# Side-chain changes in a minibinder for an isochorismatase-like protein

The target is an isochorismatase-like domain-containing protein from Dikarya. Its site combines a largely nonpolar patch, formed by residues near both ends of the chain, with an acidic helix end, the loop that follows it and nearby polar side chains.

Target sequence: MASATSFRDLVGIPASTASPSDSVLIIIDAQNEYAEGQLKVTNAAESRKVIAGLLEKYRVANGSIVHVVHDTPDGAPVFTPGTKLAEEFDELKPKDGEAVIHKNFPGSFTKTDLQSVLDKTGKKKVVLTGYMAHVCVSTTARQADELGYDVIIPEDAVGDRDIPGVDASQLVKVSLSEIGDAFGTIIKSSSIA

Starting minibinder, 93 residues: PELSPEELKEEALAEYDRMTEEGLTRMQLRFLMLQFNLKLGGEPAALARALARASDRAMEAASAGEIEQYRFTKDDVREVAEEVIAAYRKAQQ

Predicted starting complex, target first:
């Protein structure tokens, strides 16, 4: 395997860390469509457990938590409004004091209040979790970095599905490598103290 | 002959003018100032600190109610270059 220097290394940007006190946990599109629907994520069973563990950790610490929920038009074949498939996983559902952002685009900042919600926390670090790694997570990470946020992604708290030409595990690996090269820091969830 | 730190700064400012009329994105600033620092022979850490300071000012402006992405100005490029040059000269002592 060729060892390449990342763009962030060339610029001198150090790897970042996160804790429940200095970051905002953002849970992206952790909805039943990805566990039970047409867009089943291959690692949904494991990744949702990791996300639930992080959620509990942030709740216990009175940390900042944002739930991002993808909405589709009435009658859509995925995330169908009014069905269980559109709902966030039961164990991840928001509690009072946790922000909920509804989006209609892959990027969580696009035509939403996410930036305003994040600015009110006073925190510059965002911990991105959820689905899909190559679409909504990747798009949100790139948006957040451009807006000046310090992006951290626990690799075990994201997931993807098989797509034409690429299996899910490789898709996650490549997607996170791209983010880690130029847009943020990739960690394991166990590194969040 | 090799350009002086001040000549490299002026080169970066001229490149800013060729790249944009509306200001730079954060990634464009990183690319421009990486090229500057490579020609200067400065440390990556000094560049990163200067870029972090520019980013902090942009974040503070956004927190003051600006929703639009901050676009980095020619003055931002000048400040980053001057900060990096100062660090470079201190390291030569």
């Amino acid at each position: 395997m060729a060892s390449a220097t990342s763009f962030r290394d060339l610029v001198g940007i150090p790897a970042s860390t996160a804790s429940p006190s200095d970051s905002v946990l953002i849970i992206i599109d952790a909805q039943n469509e990805y566990a039970e629907g047409q867009l089943k994520v291959t690692n949904a069973a494991e990744s949702r457990k990791v996300i639930a563990g992080l959620l509990e950790k942030y709740r216990v610490a009175n940390g900042s938590i944002v739930h991002v929920v993808h909405d589709t038009p009435d009658g859509a074949p995925v995330f169908t409004p009014g069905t269980k498939l559109a709902e966030e996983f039961d164990e991840l559902k928001p509690k009072d004091g946790e922000a909920v952002i509804h989006k209609n685009f892959p990027g969580s900042f696009t035509k939403t209040d996410l930036q305003s919600v994040l600015d009110k926390t006073g925190k510059k670090k965002v911990v991105l979790t959820g689905y899909m790694a190559h679409v909504c997570v990747s798009t949100t990470a790139r948006q957040a970095d451009e807006l000046g946020y310090d992006v951290i992604i626990p690799e075990d708290a994201v997931g993807d599905r098989d797509i034409p030409g690429v299996d899910a595990s490789q898709l996650v690996k490549v997607s996170l490598s791209e983010i880690g090269d130029a847009f943020g820091t990739i960690i394991k969830s166990s590194s969040i103290a | 002959p090799e350009l002086s730190p001040e000549e490299l700064k002026e080169e970066a400012l001229a490149e800013y003018d060729r790249m944009t009329e509306e200001g730079l994105t954060r990634m464009q600033l990183r690319f421009l100032m990486l090229q500057f620092n490579l020609k200067l022979g400065g440390e990556p850490a000094a560049l990163a600190r200067a870029l972090a300071r520019a980013s902090d000012r942009a974040m503070e402006a956004a927190s003051a109610g600006e929703i639009e992405q901050y676009r980095f100005t020619k003055d931002d490029v000048r400040e980053v270059a001057e900060e990096v040059i100062a660090a470079y000269r201190k390291a030569q002592q």

The binder meets this site mainly through its second and third helices. All structures and effects on binding described here are computed, not measured. Each mutant is compared with the template, meaning the best design so far.

1. What does A62→R do in the binder's third helix? Predicted affinity rises sharply, and this mutant becomes the template. Alanine only grazes target Q115, whereas arginine rests against it, forms a salt bridge with target D119, and hydrogen-bonds to target Y149 and the L147 backbone. Elsewhere, binder R26 gains bonds to target D145 and Y149, binder Y70 meets target G148, and two contacts with target E146 disappear. Arginine's reach and charge probably explain much of the gain.

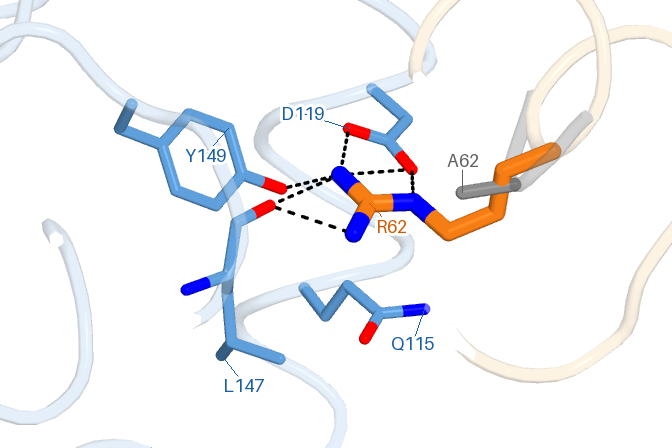
A62→R beside target Q115, D119, L147 and Y149, with the old side chain gray, the new one orange and target residues blue. Throughout, dashed lines are the polar contacts of just the one model drawn; a bond that most other predictions lack is treated as absent in the text.

2. How does R71→K, in a binder loop, compare? Predicted affinity is about the same, so the template keeps arginine. That residue only brushes target E146, and lysine makes no lasting contact, which suggests that the position contributes little. Binder L34 gains a contact with target F7, to no evident benefit.

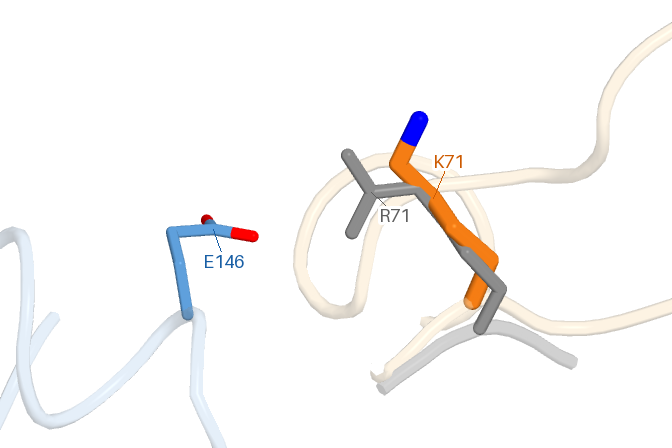
R71→K shown with target E146.

3. What follows from S55→N in the third helix? The predicted effect is positive, and the change is carried forward. Serine hardly reaches target G148, while asparagine lies against it and hydrogen-bonds to its backbone. Glycine has no side chain to shield its backbone, which may favor a small polar partner. Binder R26 and Y70 also gain contacts with target E146.

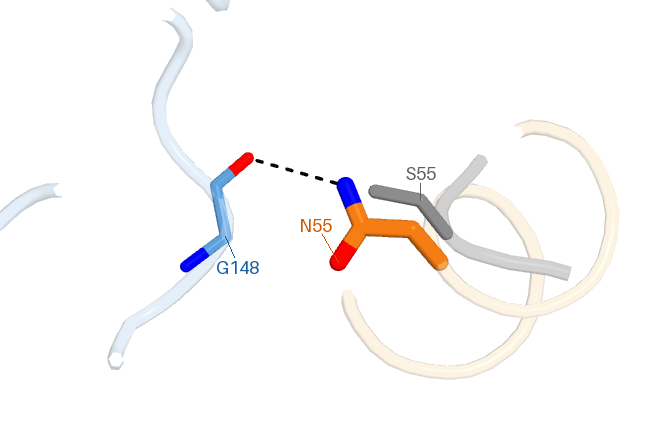
S55→N shown with target G148.

4. How does R62→L fare in the same helix? This mutant is a poorer predicted binder and is set aside. Leucine merely skims target Q115 and cannot make arginine's salt bridge or hydrogen bonds. Binder S63 picks up a hydrogen bond to target D119, apparently too little to compensate.

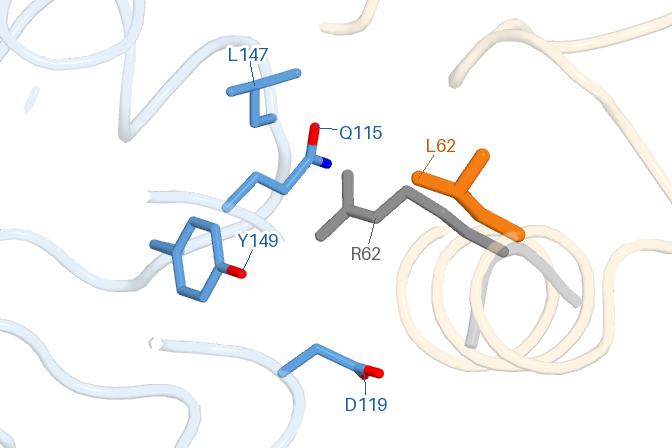
R62→L among target Q115, D119, L147 and Y149.

5. What happens with M27→W in the second helix? Predicted affinity falls, so methionine stays. Tryptophan keeps methionine's contacts with target F7 and F183, adds target A182, and hydrogen-bonds to target D145. However, binder T25 and R26 each lose a contact with target E146, so the rigid ring may gain its contacts at the expense of its neighbors.

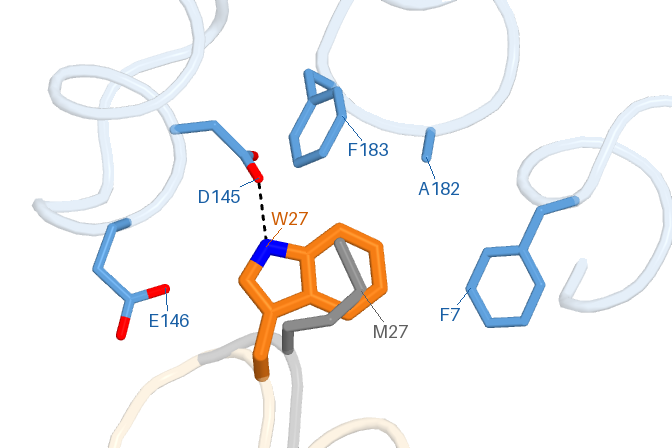
M27→W with target F7, D145, E146, A182 and F183.

6. What is the effect of Y70→F, in the loop after the third helix? Predicted affinity is higher, and phenylalanine joins the template. Both rings lie against target E146, L147 and G148, so the contacts do not explain the gain. One possibility is that tyrosine's hydroxyl is partly buried without a hydrogen-bond partner.

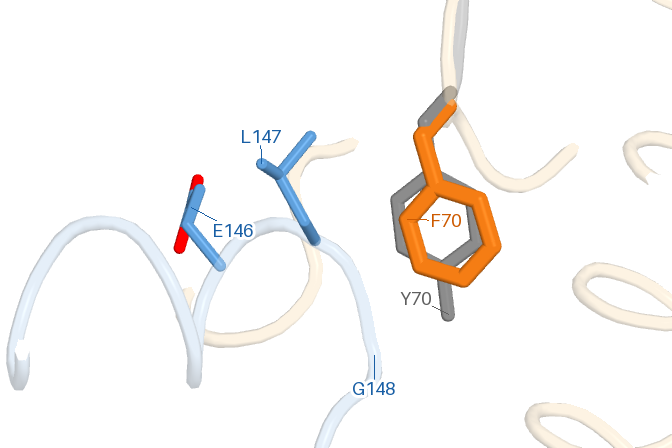
Y70→F beside target E146, L147 and G148.

7. How does the design respond to R26→H in the second helix? Predicted affinity falls steeply, and the template stands. Histidine keeps the hydrogen bond to the backbone of target D145 and leans on target E146. It gives up arginine's salt bridge to D145, its bond to the target's Y149 backbone and its contact with target G148. A shorter, mostly neutral side chain seems ill suited to this acidic helix end.

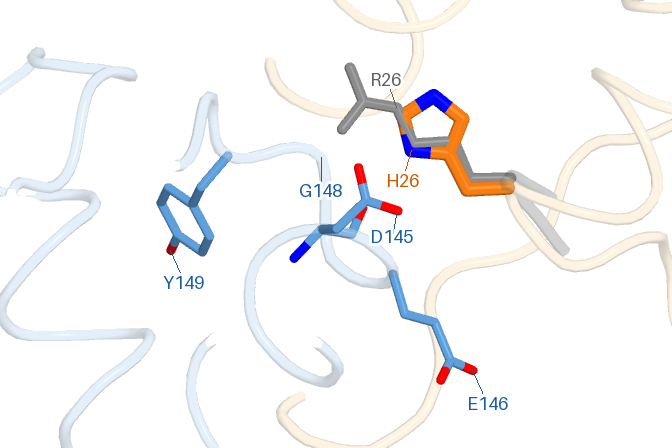
R26→H with target D145, E146, G148 and Y149.

8. What comes of N55→S, which restores the starting residue? The predicted effect is negative, so asparagine remains. Serine loses the hydrogen bond to the backbone of target G148 and scarcely touches that residue. This mirrors mutant 3 and suggests that asparagine's reach still matters with binder F70 in place.

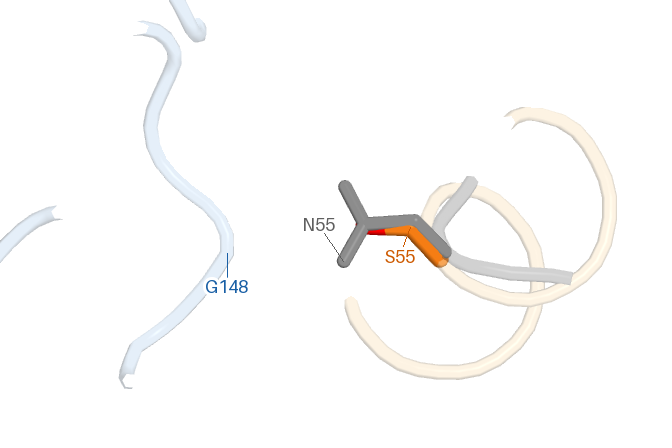
N55→S shown with target G148.

9. Where does R62→Q, in the third helix, leave the design? Predicted affinity is lower, and the change is dropped. Glutamine hydrogen-bonds to target Q115 but loses arginine's links to target D119, L147 and Y149, although binder S63 again bonds to D119. Polarity alone appears unable to replace arginine's length and charge.

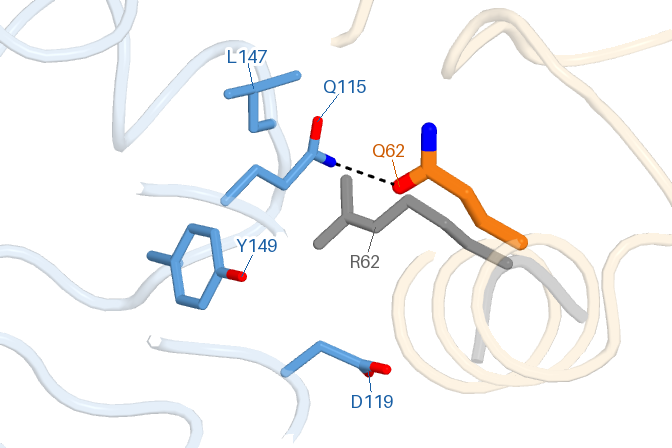
R62→Q among target Q115, D119, L147 and Y149.

10. What does M59→A do, one turn earlier in that helix? It gives a much poorer predicted binder, so methionine is retained. Methionine lies across target K124, G148 and Y149, while alanine holds no stable contact with the target. Trimming the long, flexible side chain probably leaves a gap in the interface.

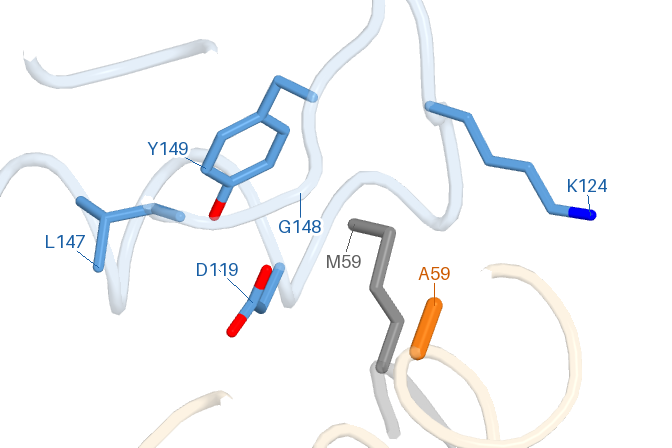
M59→A with target D119, K124, L147, G148 and Y149.

11. How does N55→Y, also in the third helix, turn out? Predicted affinity is far lower, and the template is unchanged. Asparagine fits against target G148 and bonds to its backbone, but the tyrosine mutant cannot be placed reliably on the target, so its contacts are unknown. The ring may simply be too large for the space.

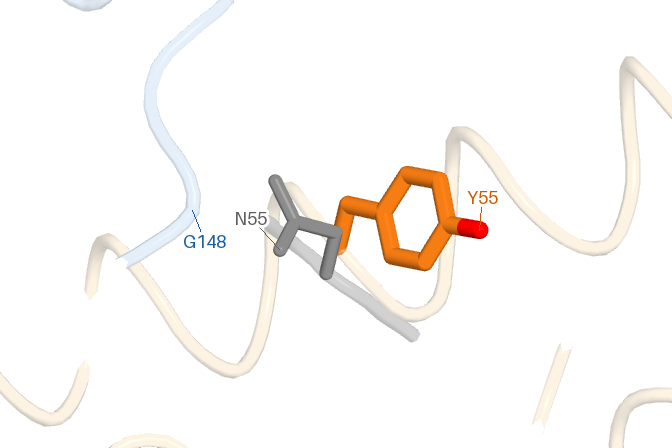
N55→Y shown with target G148.

12. What about P44→Y, early in the third helix? The predicted effect is strongly negative, and proline stays. Both residues only graze target L10, V11 and G12, so their own contacts offer no explanation. Elsewhere, binder R30 loses its contact with target F7, and binder L34 with target L10. Proline may help set the arrangement of the two helices.

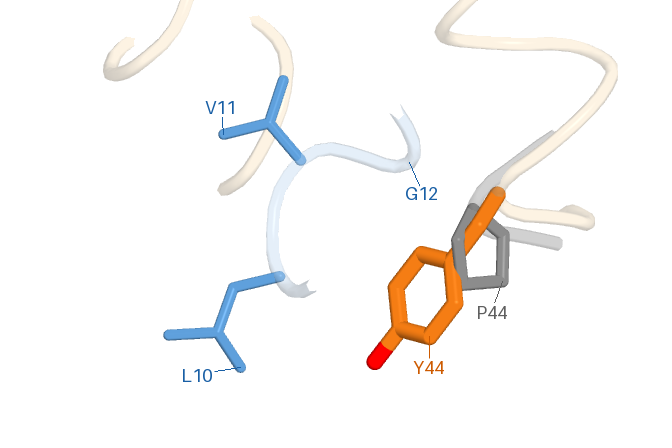
P44→Y beside target L10, V11 and G12.

13. What results from L47→F, a turn further along? Predicted affinity holds roughly level, and the template keeps leucine. Either side chain rests on target V11, and the ring finds no additional partner. Both nonpolar shapes seem to serve this contact about equally.

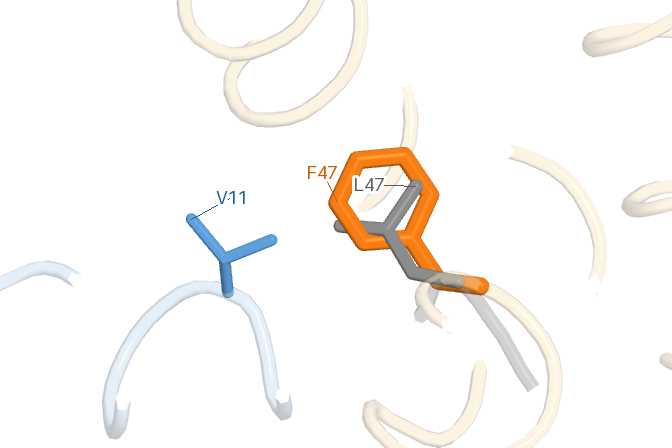
L47→F shown with target V11.

14. How does the loop change F70→I play out? Predicted affinity falls a long way, so phenylalanine remains. Its ring covers target E146, L147 and G148, whereas isoleucine makes only glancing contact with the latter two. Since tyrosine also covers all three, this surface appears to favor a broad, flat ring over a shorter, branched side chain.

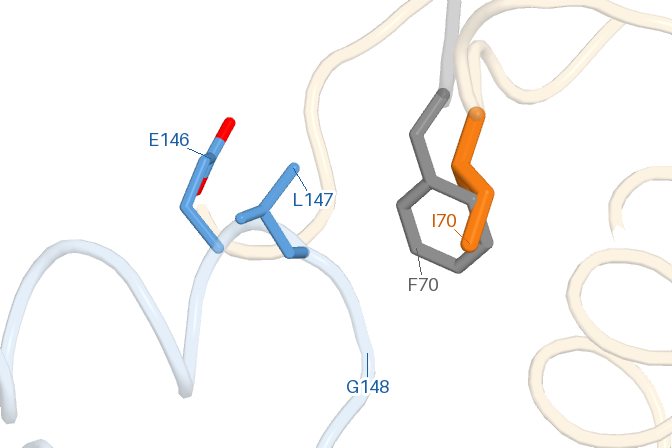
F70→I beside target E146, L147 and G148.

15. What does the charge reversal R30→E bring in the second helix? Predicted affinity is lower, and arginine is kept. Glutamate removes a positive charge near target R8 and still touches target F7, but it loses the salt bridge to target D145 and the contact with target I13. Binder M27 also loses touch with F7. Pairing with D145 probably matters more than relieving repulsion from R8.

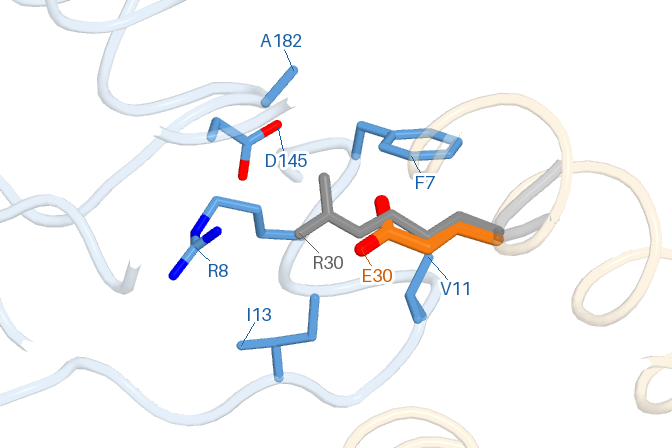
R30→E with target F7, R8, V11, I13, D145 and A182.

16. How does R62→L fare now that the template carries F70? It is again a poorer predicted binder and is not adopted. As in mutant 4, arginine's bonds to target D119, L147 and Y149 give way to a faint contact with target Q115, while binder S63 bonds to D119. The preference for arginine thus seems to hold with either ring at binder position 70.

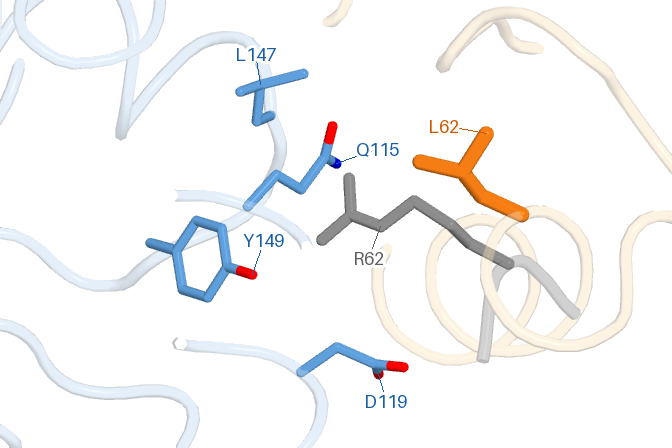
R62→L among target Q115, D119, L147 and Y149.

The best design overall is mutant 6, which carries S55→N/A62→R/Y70→F. Its predicted affinity is far higher than that of the starting design, and its interface is modelled with confidence.

Final sequence: PELSPEELKEEALAEYDRMTEEGLTRMQLRFLMLQFNLKLGGEPAALARALARANDRAMEARSAGEIEQFRFTKDDVREVAEEVIAAYRKAQQ

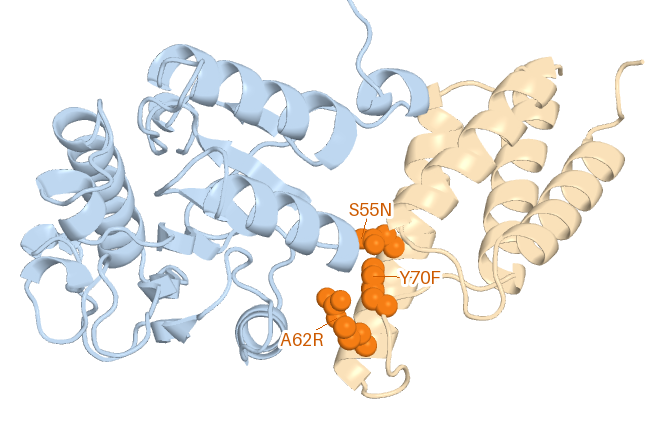
The whole final complex, with the target pale blue, the binder pale orange and the side chains of S55→N/A62→R/Y70→F as orange spheres.

What does this target want from a binder? The predictions favor surrounding the target stretch from D145 to Y149 with long, positive side chains and close packing. Binder R26 and R30 pair with target D145, while binder R62 links target D119, L147 and Y149. Around target G148, they favor a compact amide at binder position 55, a long nonpolar side chain such as methionine at 59, and an aromatic ring at 70, with phenylalanine ahead of tyrosine. On the target's nonpolar patch, methionine suits binder position 27, and position 47 accepts leucine or phenylalanine.

The predictions argue against replacing the binder's arginines at 26, 30 and 62 with shorter neutral or acidic residues, shrinking positions 55 or 59, or exchanging the ring at 70 for isoleucine. They also disfavor the bulky aromatics tried at binder positions 27, 44 and 55, even where the larger side chain adds contacts of its own.